Client: What surface does this minibinder cover on its target, the molybdopterin synthase catalytic subunit?

Target: MITVTVSAGPIDAEAALARFSRTHEEVGAIVHFLGVMRARSAGRALREIWLEHYPGMCERLLSERAQTIARRFAVTQLAVHHRVGRILPGETIVWVAAAAPHRREAFSAAEAMMDYLKTEAPFWKKEVALDGTSWWVAPRARDEAARRRWEEPARAGTVAAAGDS

Starting binder: SFEELFEKLKKEVEEAKGEEKEYGERYVERVEYFKNDDKAFRFALLLAMLTFKFVKEEQKEKEAKQ

Predicted complex (target, then binder):
């Protein structure tokens, strides 16, 4: 089961985890990760960040990638909740959770999902300092080393091409 | 070249209308913001092109449902 949420409102990670955990008798491992907004960037104290997106695009792209990751690592459930809009220091930017029979798959899926989010998620990020000065953050096209790391099992033929139909 | 791809994007945005044009102009502005940083310019252009392609496809889908 794949769930992707993109929203402006705050993430309640405890409630999200509780819902994520309720229904899976075959699950032996649950991993979740919170990405938190740090109060400083490049030595400057931040008042806020802004994440801009085109509505609907992130949901589609994140869902497609989450499905691929879930099949590759054979996880039972994968969920992503990513924020957009104005985010304040200390707030959760993103929550990712993976559930699998065993811990290796759960950890791997969560890490692979976060690597994708950090390299290819289609957001424009603006940082705003305490004095109101602001700047756009240069987009990252990809972290090729991290992304290739998650592709190597498919190159070894251990995962059928998109094998779940 | 990336400069040629950017000129192509700008022409497509100039010819666009309505919501496509509004988003496209925003993305062109973002790419221009990074023009003096070659690596950032390339990444911004790739993101702008990907996003504008999505905008165009969504508008085409909306028109087909009329």

Consultant: Its second and third helices lie across a patch of strands and loops. The target offers Trp124 and Trp136 in the middle, a loop containing Pro139 on one side, and Tyr54 and Met57 on the other. All structures and outcomes here are computed, and none has been tested experimentally.

Client: What happens in the first round, with binder alanine 48 to proline?

Consultant: It ranks far lower than the starting design, our running best. Ala48 rests against the target's Trp124, and with proline no reliable complex emerges. Proline lacks a backbone amide hydrogen and probably distorts the third helix.

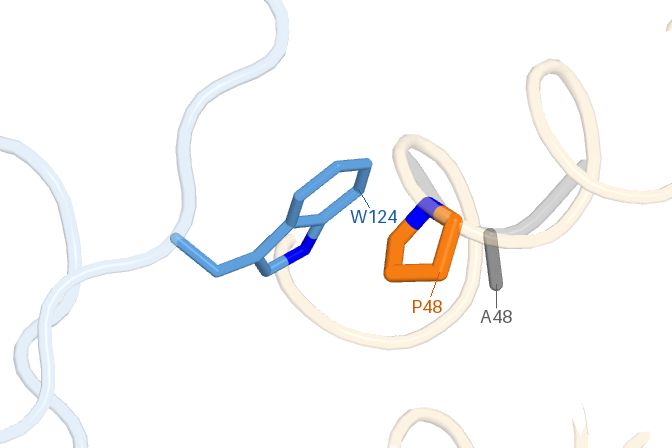
Alanine 48 to proline beside Trp124, with the old side chain gray, the new one orange and target residues blue. Only one of the repeated predictions is pictured each time, with dashes for its possible hydrogen bonds; the description keeps to bonds found in a majority of the models.

Client: And binder tyrosine 23 to phenylalanine?

Consultant: The ranking is about level. Either ring leans on the target's Tyr54, so the hydroxyl seems dispensable.

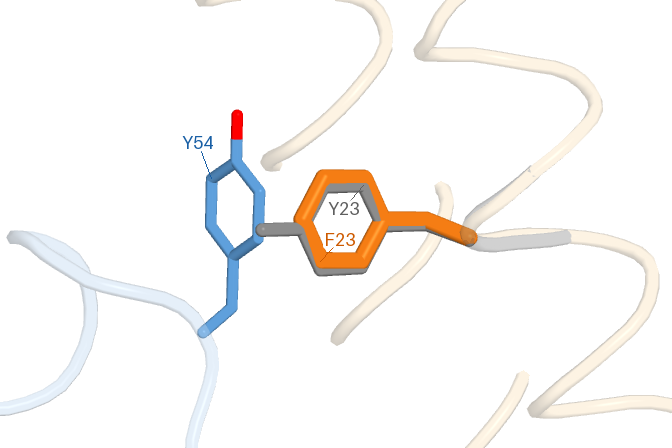
Tyrosine 23 to phenylalanine near target Tyr54.

Client: What about tyrosine 23 to methionine?

Consultant: The calculation disfavors it. Methionine still reaches the target's Tyr54, but binder Tyr33 loses its hydrogen bond to the backbone of target Trp136. A flexible chain may brace the helix less well than a flat ring.

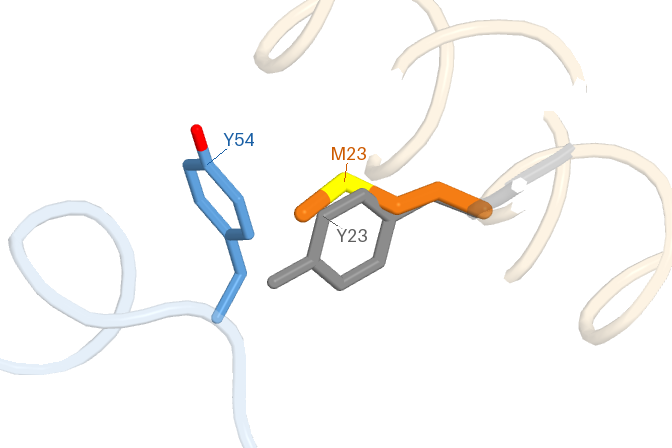
Tyrosine 23 to methionine near target Tyr54.

Client: How does binder phenylalanine 34 to isoleucine fare?

Consultant: It is predicted to bind far worse. Phe34 spreads over the target's Trp136, Val137, Ala138 and Pro139, whereas the variant has no dependable placement. A shorter, branched side chain probably cannot span that stretch, even though it is hydrophobic.

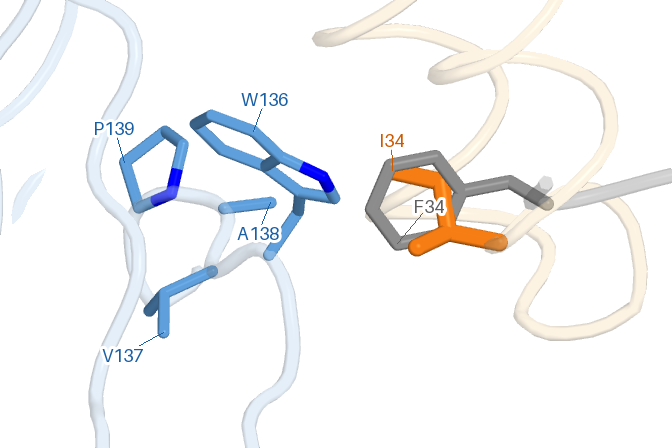
Phenylalanine 34 to isoleucine beside target Trp136, Val137, Ala138 and Pro139.

Client: And binder phenylalanine 54 to tyrosine?

Consultant: The calculation has no real preference. Phenylalanine touches the target's Tyr54, Gly56, Met57 and Arg60, while tyrosine keeps only Met57. The contacts don't explain why that costs so little.

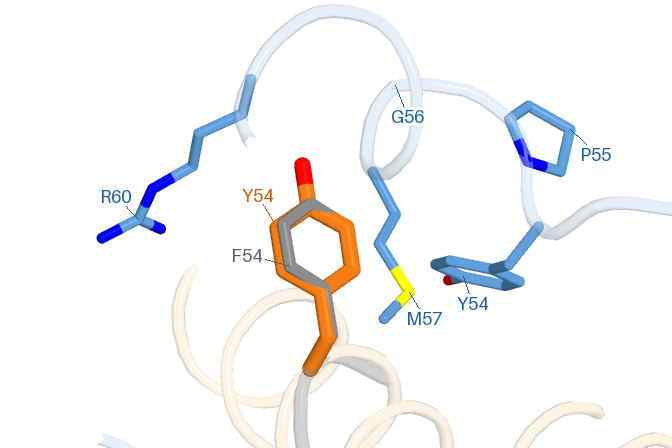
Phenylalanine 54 to tyrosine among target Tyr54, Pro55, Gly56, Met57 and Arg60.

Client: What does binder arginine 30 to tyrosine do?

Consultant: It ranks lower. Arg30 lies along the target's Trp124 and Trp136 and forms a salt bridge with its Glu52. Tyrosine keeps the tryptophans but loses the bridge. Binder Tyr27 and Thr51 gain contact with Trp124, while binder Ala44 leaves it and Tyr33 loses its backbone hydrogen bond. The rigid ring may be unsettling its neighbors.

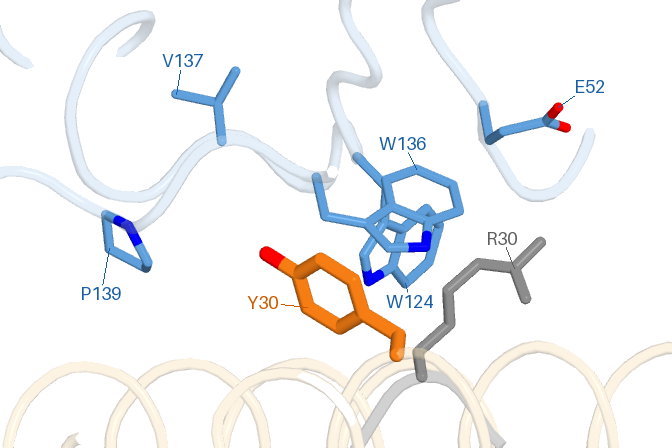
Arginine 30 to tyrosine with target Glu52, Trp124, Trp136, Val137 and Pro139.

Client: And arginine 30 to leucine?

Consultant: Predicted binding is about unchanged. Leucine also meets both target tryptophans without the salt bridge, which suggests that well-fitted nonpolar contact can be enough here.

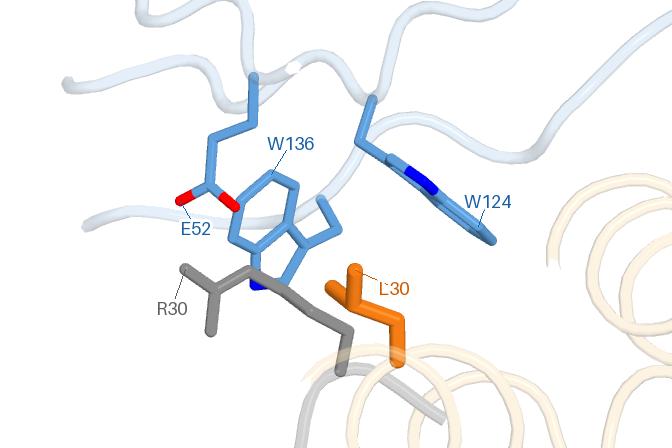
Arginine 30 to leucine with target Glu52, Trp124 and Trp136.

Client: Where does binder tyrosine 27 to arginine land?

Consultant: It is strongly disfavored by the calculation. Tyr27 only grazes the target's Tyr54 and Trp124, yet the variant yields no trustworthy arrangement. Such light contacts don't explain it, though a charge may be hard to accommodate between those rings.

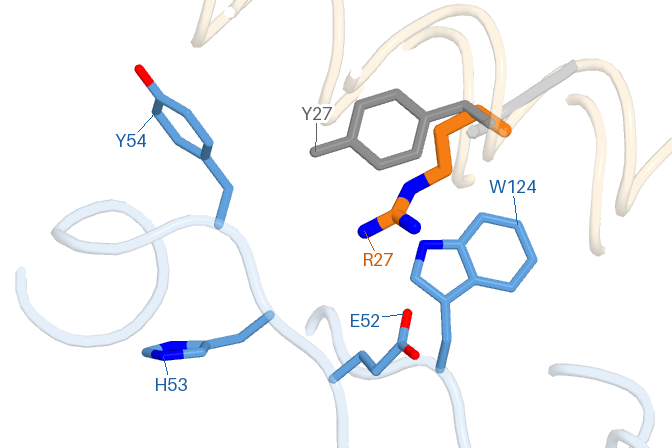
Tyrosine 27 to arginine, laid onto the earlier pose, near target Glu52, His53, Tyr54 and Trp124.

Client: What about binder arginine 30 to methionine?

Consultant: That is predicted to bind worse. Like leucine, it keeps the target's Trp124 and Trp136 and gives up Glu52, so the contacts don't separate them. Methionine's greater flexibility might be the cost.

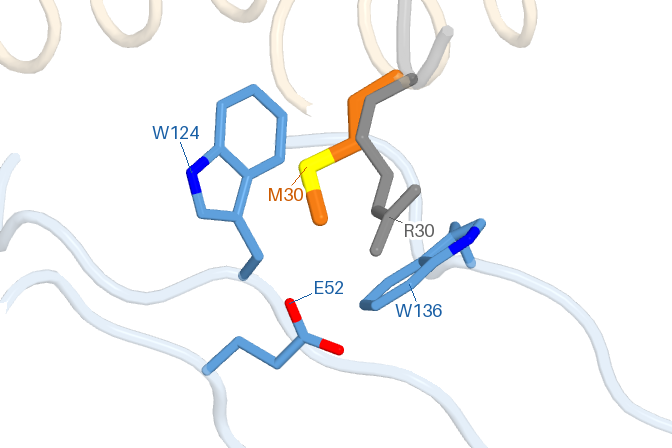
Arginine 30 to methionine with target Glu52, Trp124 and Trp136.

Client: And binder phenylalanine 43 to tyrosine?

Consultant: It ranks about the same. Phe43 sits against the target's Pro139, Arg140 and Ala141. With tyrosine the binder shifts, keeping Pro139 and trading the others for target Trp150, apparently an even exchange.

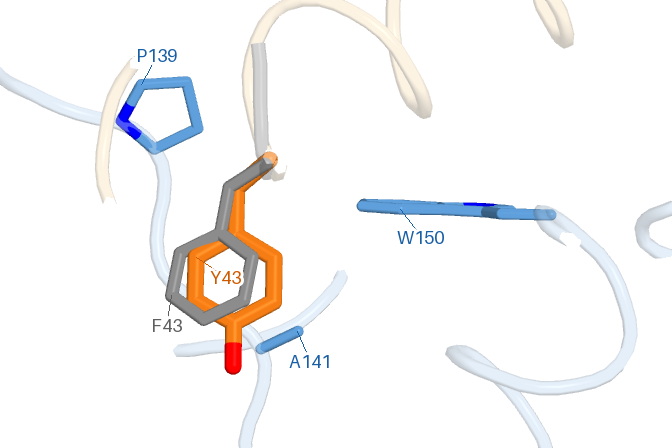
Phenylalanine 43 to tyrosine near target Pro139, Ala141 and Trp150.

Client: How does binder leucine 47 to serine do?

Consultant: The calculation disfavors it. Leucine covers the target's Pro122 and Trp124, but serine reaches only Trp124, and binder Tyr33 again loses its hydrogen bond. A small polar group probably leaves this hydrophobic spot underfilled.

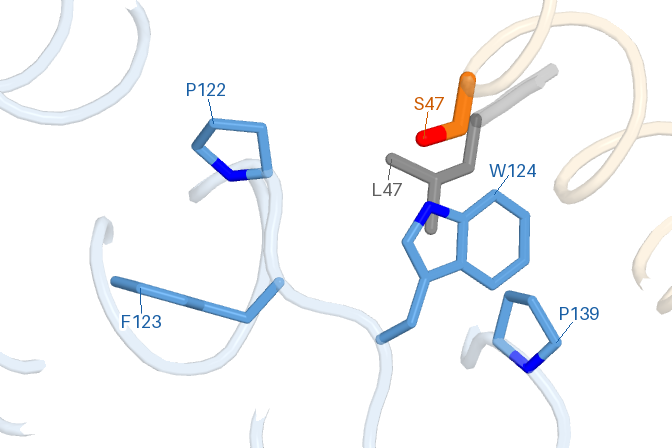
Leucine 47 to serine beside target Pro122, Phe123, Trp124 and Pro139.

Client: And binder tyrosine 27 to tryptophan?

Consultant: This swap ranks lower. The larger ring turns tyrosine's glancing contacts with the target's Tyr54 and Trp124 into fuller ones. That doesn't account for the drop, but it shows that more contact need not mean a better fit.

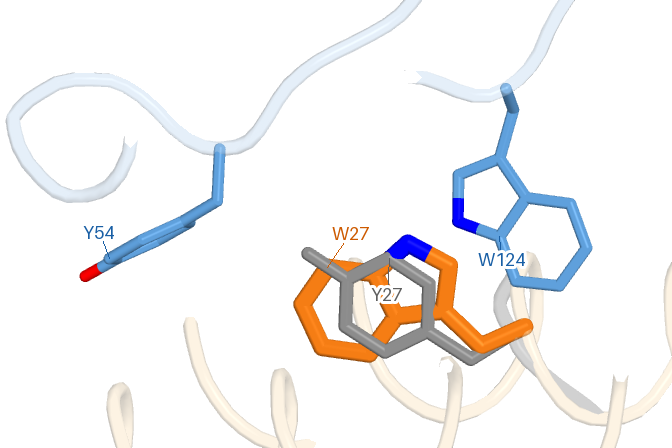
Tyrosine 27 to tryptophan near target Tyr54 and Trp124.

Client: What comes of binder phenylalanine 54 to isoleucine?

Consultant: Predicted binding is worse. Isoleucine keeps the target's Met57 and adds Leu61, but loses Tyr54, Gly56 and Arg60, and the binder moves. Binder Glu19 now touches and hydrogen-bonds to target Tyr54, and binder Tyr27 meets Trp124. However, binder Leu50 and Thr51 come off Met57, and Tyr33 loses its hydrogen bond. An aromatic ring seems to seat this end better.

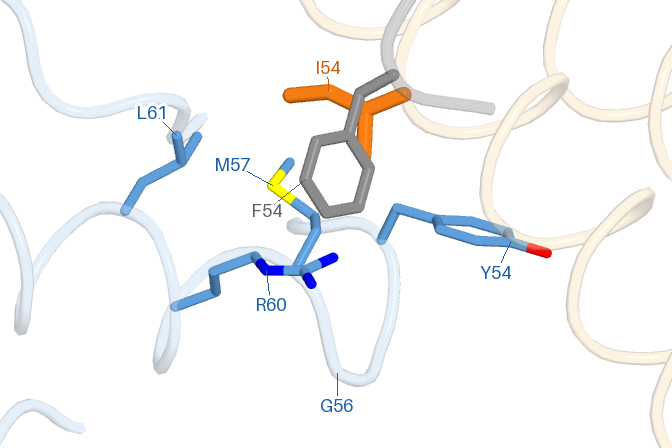
Phenylalanine 54 to isoleucine among target Tyr54, Gly56, Met57, Arg60 and Leu61.

Client: And binder phenylalanine 43 to asparagine?

Consultant: It is favored by the calculation and becomes the running best. Asparagine stays against the target's Pro139 and Arg140, drops Ala141 in this model, and adds a hydrogen bond to the Pro139 backbone. Loops often expose backbone carbonyls, and an amide can donate to one where phenylalanine cannot, which plausibly explains the gain.

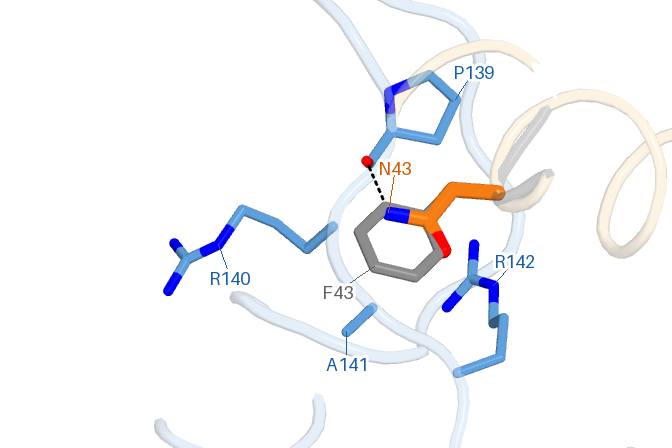
Phenylalanine 43 to asparagine beside target Pro139, Arg140, Ala141 and Arg142.

Client: With Asn43 in place, what about binder threonine 51 to isoleucine?

Consultant: It ranks higher and is carried forward as the running best. Threonine touches only the target's Met57, while isoleucine also reaches Pro122 and Trp124. Replacing a hydroxyl with more hydrocarbon probably fills the nonpolar space between them.

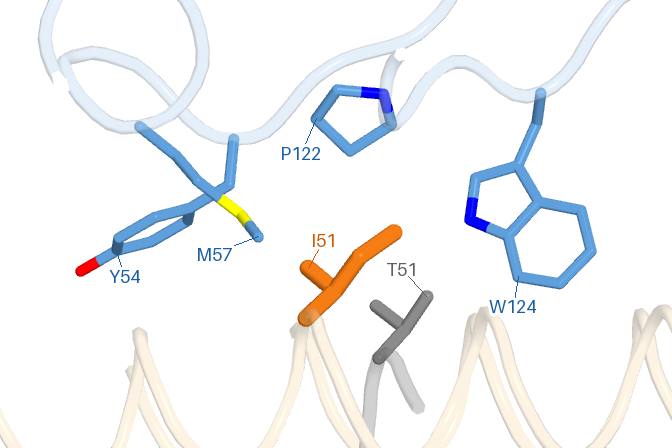
Threonine 51 to isoleucine among target Tyr54, Met57, Pro122 and Trp124.

Client: And on that design, binder tyrosine 23 to tryptophan?

Consultant: It is roughly tied with the running best, so it is not kept. Tryptophan extends from the target's Tyr54 onto Pro55, and binder Glu58 gains a hydrogen bond to Tyr54, without evident benefit. This position seems tolerant of different aromatic rings.

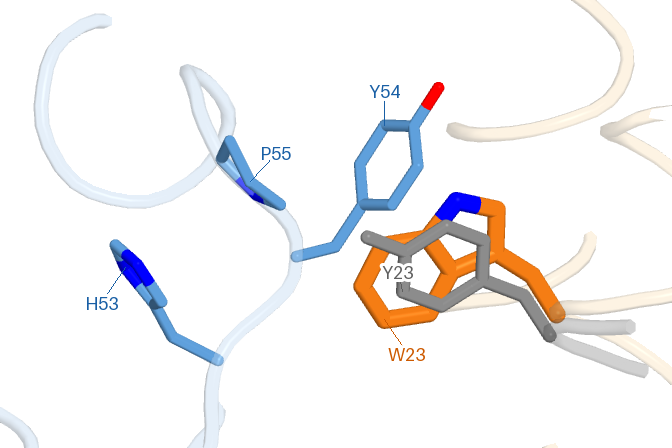
Tyrosine 23 to tryptophan near target His53, Tyr54 and Pro55.

Client: Which design is best overall?

Consultant: The one combining phenylalanine 43 to asparagine with threonine 51 to isoleucine. It ranks far higher than the start, and its interface is predicted with confidence.

Final binder: SFEELFEKLKKEVEEAKGEEKEYGERYVERVEYFKNDDKAFRNALLLAMLIFKFVKEEQKEKEAKQ

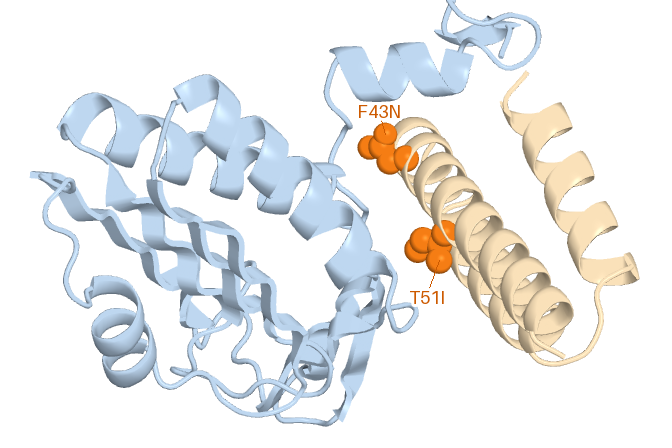
The final complex, with the target pale blue, the binder pale orange and the changed side chains as orange spheres.

Client: So what does this target want from a binder?

Consultant: The predictions favor hydrophobic cover over the target's Trp124, Pro122 and Met57, supplied by binder Leu47 and Ile51, with Ala48 alongside Trp124. Along the target's Trp136 to Pro139 they favor binder Phe34, flanked by backbone hydrogen bonds from Tyr33 and Asn43. Near the target's Tyr54 they favor aromatic rings at binder positions 23 and 54, and tyrosine at 27. Binder position 30 accepts arginine or leucine against the tryptophans. In the final model, binder Arg26 and Arg30 pair with target Glu52 and binder Glu58 with target Arg60, though no round shows a salt bridge to be essential.

In the binder, the predictions argue most strongly against proline at 48, isoleucine at 34 and arginine at 27. They also disfavor methionine at 23 or 30, tyrosine at 30, tryptophan at 27, serine at 47 and isoleucine at 54.